# A nanobody against a CoA-binding protein

The target was a CoA-binding protein from Candidatus Thermoplasmatota: MALITQPQQVRRIAREAEVVAVVGMSLNRERSSYNIADRVRGLYRMYYVNPVYAGEEVRGETILSSLREVPEHIDIVDVFRNPRHVAPIMEEAVAVGGDVVWLQPGSESPEVIDAYRDKIDIIAHACLGVVVAGLS

The starting nanobody, numbered sequentially like the target, was: QVQLQESGGGLVQPGGSLRLSCAASGLTSSIVDWSWYRQAPGKERELVATTFAADGSTQYADSVKGRFTISRDNAKNTVSLQMNSLKPEDTAVYYCNLEILEKRRDGDYWGQGTQVTVSS

Folding the sequences together gives this model.
Amino acid sequence: MALITQPQQVRRIAREAEVVAVVGMSLNRERSSYNIADRVRGLYRMYYVNPVYAGEEVRGETILSSLREVPEHIDIVDVFRNPRHVAPIMEEAVAVGGDVVWLQPGSESPEVIDAYRDKIDIIAHACLGVVVAGLS
Amino acid sequence: QVQLQESGGGLVQPGGSLRLSCAASGLTSSIVDWSWYRQAPGKERELVATTFAADGSTQYADSVKGRFTISRDNAKNTVSLQMNSLKPEDTAVYYCNLEILEKRRDGDYWGQGTQVTVSS
Repeated sequence: MALITQPQQVRRIAREAEVVAVVGMSLNRERSSYNIADRVRGLYRMYYVNPVYAGEEVRGETILSSLREVPEHIDIVDVFRNPRHVAPIMEEAVAVGGDVVWLQPGSESPEVIDAYRDKIDIIAHACLGVVVAGLS
Repeated sequence: QVQLQESGGGLVQPGGSLRLSCAASGLTSSIVDWSWYRQAPGKERELVATTFAADGSTQYADSVKGRFTISRDNAKNTVSLQMNSLKPEDTAVYYCNLEILEKRRDGDYWGQGTQVTVSS
């Protein structure tokens, strides 16, 4: 379990993943979660998690209330939340056995990273949408 | 575009008081949570206080309880932090944070920060 910083490892994780759960999925079209989810959805089997929007739909998929509702193994937990909300998300990701938590820009907290880097792999300071756009 | 501007920082002696303020421009929703964070040199950024739209409640970091009071003015789209009995350990850049909670208009905004220095 580690904070993953090497660009080649980050790219490999993005390339090899099959299942992505977007946490903090918003239906506000101006939010990064909406736009990044839209850019990558053709590459992955997508799940969308946000208690605020639970039961509503995005692109024909029901938004889930928690990671615990995802019916299969999660390769990437893609997080778009204010840092003060991230610790509970980390606990859920550990509990469900997600492979890596990807903290999108704006979701990072050194305190949260330090608390969880020994419990689950973490990517921070990178945008999944940007990384996948750079894959060949 | 919502923008936040902090004010009220400065230099103050130990035991003194300061009042920080943060104003939002471009804000059209009243369903918002306000927070203050701070970051001291060489330290991690920490949450200081939050005021919640849902029930009007507040939360404080243990290190500031009883000394700091967060308050909001929805008519002016501002949040304030009254800081009393200041200690050198309170020296930091203070940032205001605004979360819009209204569905379809949700957002997360940060100010540029204001310096508070507690020193004799």

All structures were computed, and every statement about binding came from a prediction of the interface rather than a measurement.

## CDR3 and its neighbours near target R31

The first design, G107N, was predicted to bind worse than the starting sequence. The CDR3 glycine had only grazed target R31, and with asparagine the nanobody could not be placed reliably. So faint a contact did not explain the loss.

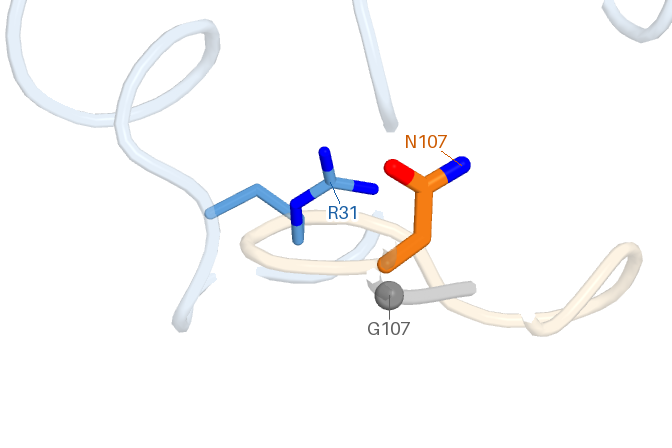
G107N near target R31, laid onto the parent's pose, with the old side chain gray, the new one orange and target residues blue. In every panel, a dashed line is a polar contact in that particular model; a bond that most other predictions lack is treated as absent in the text.

K103I, D106N and G107T together came out behind in the prediction. K103 had formed a salt bridge with target E56 and lain against V52 and Y53. D106 had paired with target R31 and hydrogen-bonded to S26, N28 and Y53. No dependable pose remained, perhaps because neither isoleucine nor asparagine can form a salt bridge.

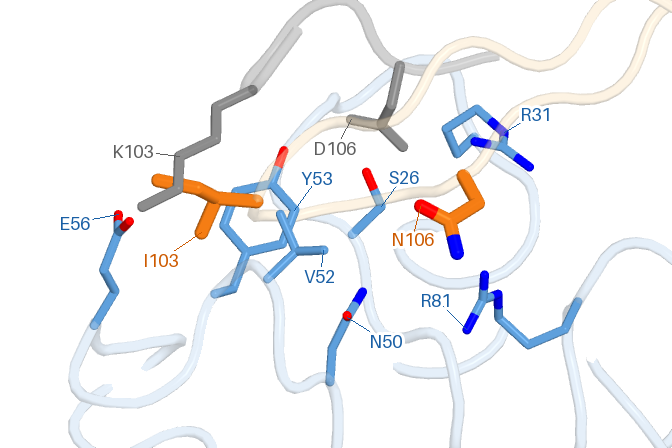
K103I and D106N overlaid on the parent's pose, with target R31, Y53 and E56.

Combining D106N, G107P and D108V was expected to reduce affinity. It removed acidic groups near target R31 and N82, the hydrogen-bond partner of D108, while proline restricted the loop's backbone. Any of these could have accounted for the uncertain placement.

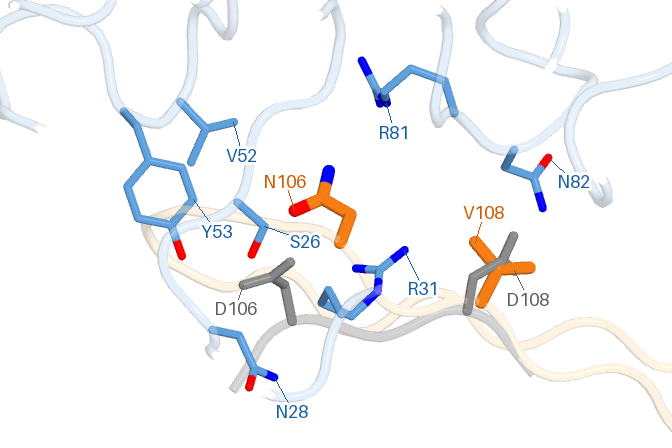
D106N and D108V in the parent's pose, near target R31, Y53 and N82.

D33A with D106W was predicted to diminish binding. The aspartates, in CDR1 and CDR3, had formed salt bridges with target R84 and R31, respectively. Alanine and tryptophan offered no countercharge to those arginines, a plausible reason why the binding mode became unclear.

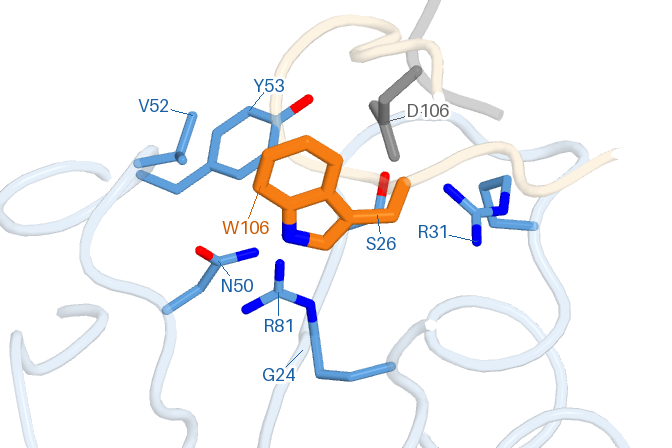
D106W superimposed on the parent's pose, among target S26, R31, Y53 and R81.

A design carrying F52W, R105N and G107S was predicted to bind worse. The original residues had merely brushed target R84, N28 and R31, respectively, so their contacts gave little reason for the unresolved pose.

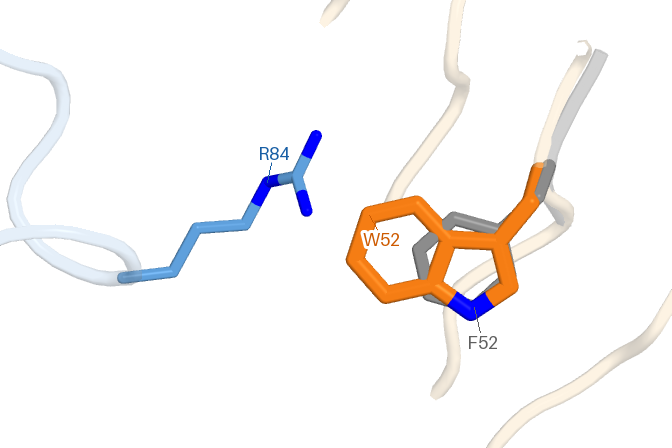
F52W beside target R84, laid onto the parent's pose.

R105Q alone fell behind in the prediction. This CDR3 arginine had scarcely reached target N28, yet glutamine left the complex poorly defined. Its charge or its influence on the loop may have mattered, though the contacts showed neither.

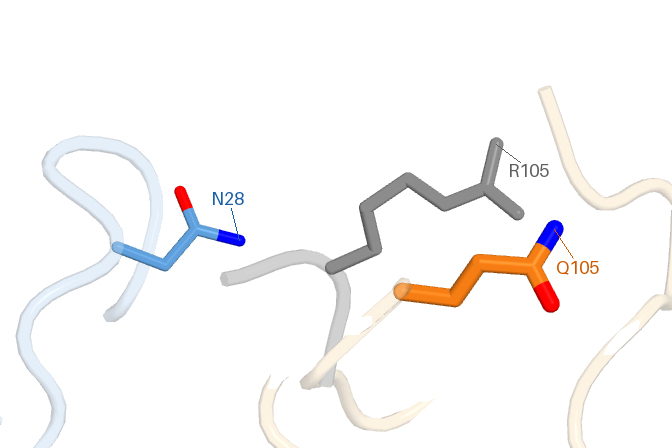
R105Q near target N28.

## CDR1, CDR2 and CDR3 around target R84 and Y53

I31N, D33E, N97E and D106E jointly were expected to enhance affinity, and this design became the parent sequence. Binder position 31 had no stable contact before or after. E33 exchanged the aspartate's salt bridge with target R84 for a hydrogen bond to H85, while E97 still bonded to target N82. E106 kept the hydrogen bonds to target S26, N28 and Y53 and added packing against Y53, as binder D108 took over the pairing with R31. Longer acidic side chains may have suited this arginine-rich surface, but no replacement could be credited individually.

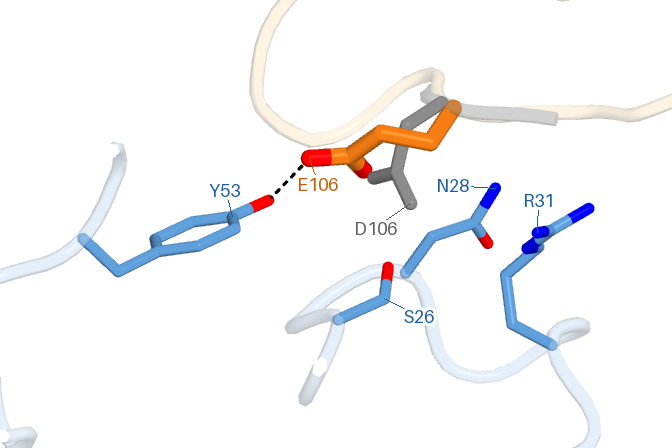
D106E with target S26, N28, R31 and Y53.

Q59I plus G107V came out ahead in the prediction, and both were carried forward. In CDR2, I59 rested against target R84, where glutamine had made no lasting contact. V107 remained marginal to target R31, showing that glycine was not essential in this background. Binder F52 gained packing with target H85, and E99 engaged R31 and N82, although E97 lost its bond to N82. Either the added packing or the rearrangement could have helped.

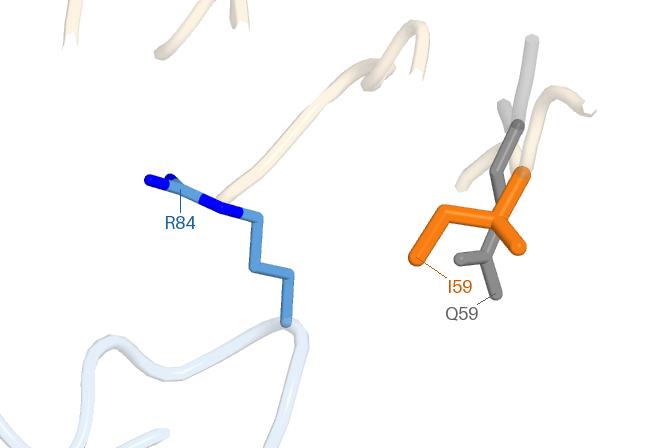
Q59I next to target R84.

The design with S35G, I59Q and E106D was predicted to boost binding and became the next parent sequence. G35 gave up the serine's hydrogen bond to target R84, and Q59 gave up the isoleucine's packing. However, the binder's W34 backbone and T50 now bonded to R84, and framework Y37 to target N82. D106 restored a salt bridge with target R31, while binder E46 no longer lay close to the like-charged target E111. Glycine may have made room for R84 to settle differently, though it was not tested alone.

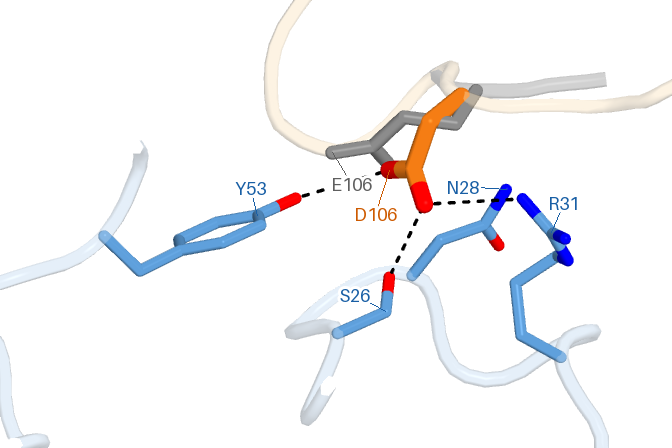
E106D facing target S26, N28, R31 and Y53.

## CDR3 and CDR2 between target E56 and H85

E97R with R104D was predicted to bind far worse. E97 had bonded to target N82 and paired with R84, while R104 had paired with target E56 and leaned on L27. Each reversal would have brought like charges together, which probably explained why no credible pose emerged.

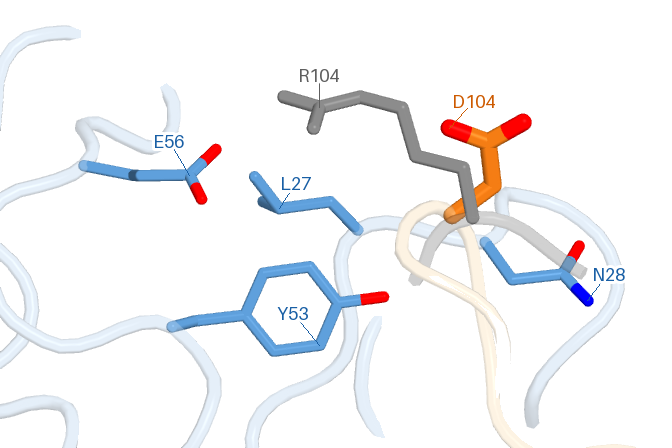
R104D mapped onto the parent's pose, near target L27, N28, Y53 and E56.

F52Q, E99L and D106E together were expected to reduce affinity sharply. F52 had lain against target R84 and H85, E99 had formed salt bridges with target R81 and R84, and D106 had paired with R31. The replacements removed an aromatic face and a negative charge and lengthened the acid at 106. The resulting complex was too uncertain to separate their effects.

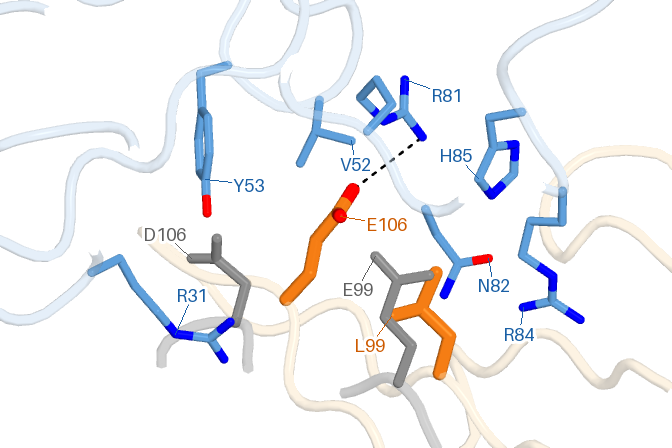
D106E and E99L, with target R31, Y53, R81 and R84.

On its own, D106E was predicted to bind better, and it was kept in the parent sequence. Glutamate preserved the hydrogen bonds to target S26 and Y53 and its backbone bonds to N28 and R31. It traded the R31 salt bridge for packing against R31 and Y53. Framework L47 also met target P83, although K103 lost a bond to the target's V52 backbone. The extra methylene apparently improved the fit, which pointed to F52Q or E99L as the source of the preceding design's loss.

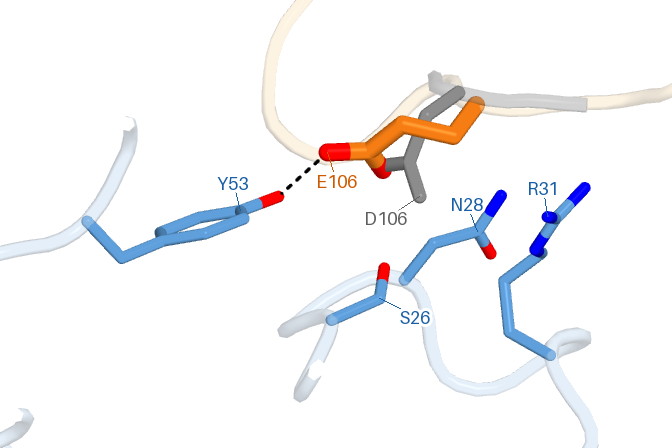
D106E alone, beside target S26, N28, R31 and Y53.

A design with T50I, F52N, E97D and D108L came out far behind in the prediction. T50, F52 and E97 had all engaged target R84, and D108 had paired with target R31. Losing the hydroxyl, the ring, the glutamate's reach or the aspartate's charge could each have contributed, and no trustworthy placement was found.

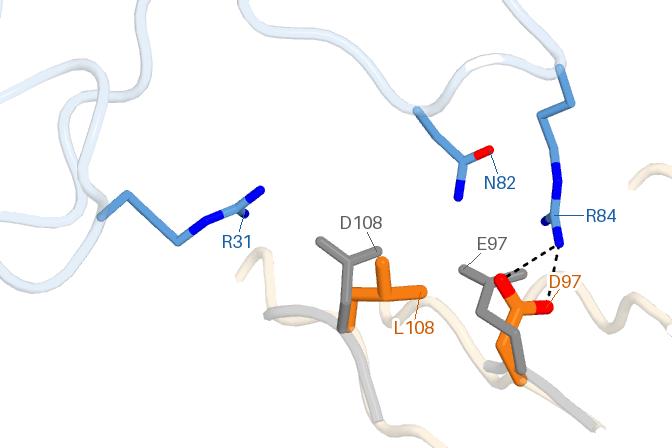
E97D and D108L near target R31, N82 and R84.

## CDR1 and CDR3 at target R84 and R31

E33Q was predicted to diminish binding greatly. Glutamine kept the parent's packing against target R84 and its hydrogen bond to H85, but lost the salt bridge with R84. Binder L47 also left target P83. Because the two side chains are nearly identical in shape, the negative charge was probably what mattered here.

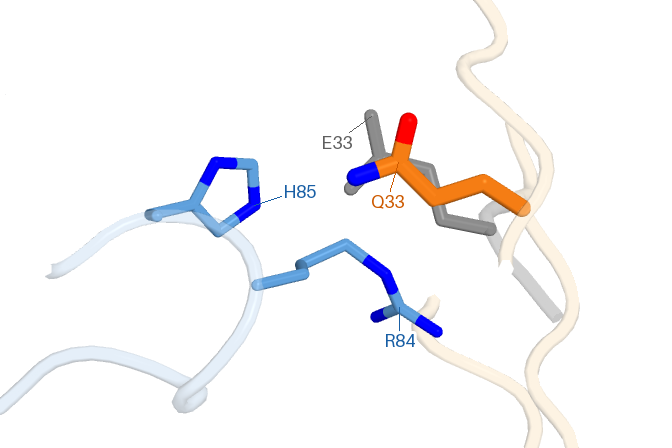
E33Q with target R84 and H85.

Together, E33D, E97N, R105E and E106P were predicted to bind much worse. They shortened one acidic partner of target R84, neutralized another and reversed a charge near target N28. Proline also removed the carboxylate and backbone NH available for hydrogen bonding at 106. With the pose undetermined, the loss could not be assigned to any one replacement.

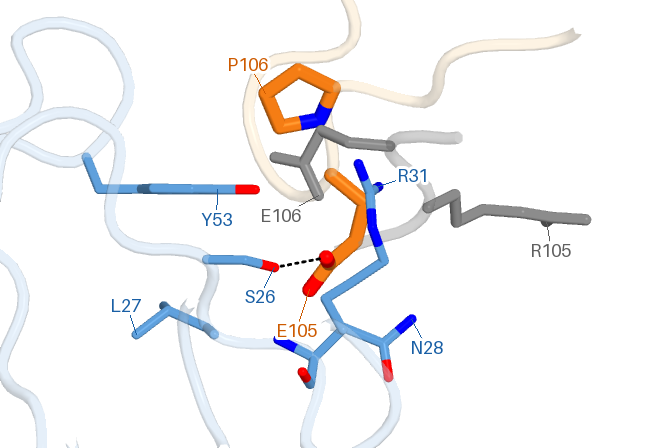
E106P and R105E near target S26, N28, R31 and Y53.

W34Q was expected to reduce affinity substantially. W34 had bonded to target R84 through its backbone, whereas Q34 hardly met it. Packing of L47 against target P83 and of F52 against target H85 also disappeared. Since glutamine has the same backbone, the tryptophan probably acted indirectly, supporting the fold that positioned CDR1.

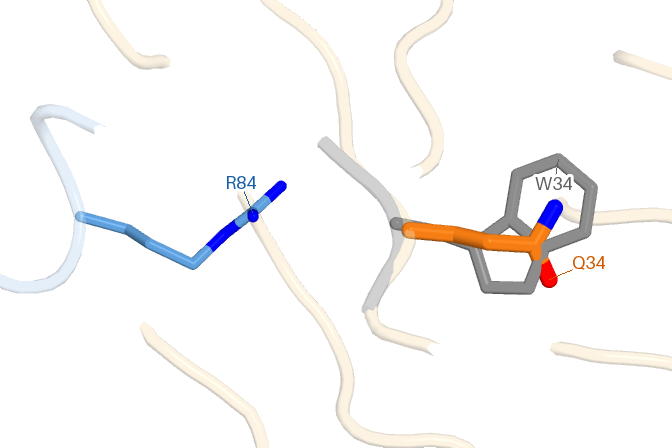
W34Q beside target R84.

## The whole interface

The best design carried I31N, D33E, S35G, N97E, D106E and G107V. It had a confidently modelled interface and was predicted to bind far better than the start.

Its sequence was: QVQLQESGGGLVQPGGSLRLSCAASGLTSSNVEWGWYRQAPGKERELVATTFAADGSTQYADSVKGRFTISRDNAKNTVSLQMNSLKPEDTAVYYCELEILEKRREVDYWGQGTQVTVSS

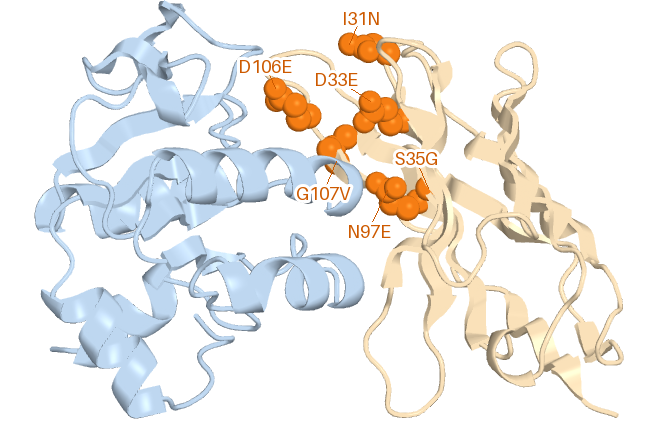
The final complex, with the target pale blue, the nanobody pale orange and side chains that differ from the start as orange spheres.

The predictions favored surrounding target R84 with acidic groups at binder positions 33, 97 and 99, a hydroxyl at T50 and an aromatic ring at F52, with tryptophan retained at 34. Single replacements supported E33 and W34, while evidence for the others came from contacts and combined changes. Framework Y37, E44, E46 and L47 extended the interface over target N82, P83, P110 and H125.

In CDR3, the predictions preferred glutamate at 106, against the target's S26–R31 loop and Y53. The best design also retained acidic D108 opposite target R31, and basic K103 and R104 opposite target E56. The changes to avoid, by these predictions, were neutralizing or reversing those charges, removing the aromatic residues at 34 and 52, and replacing R105 with glutamine, despite its faint contact.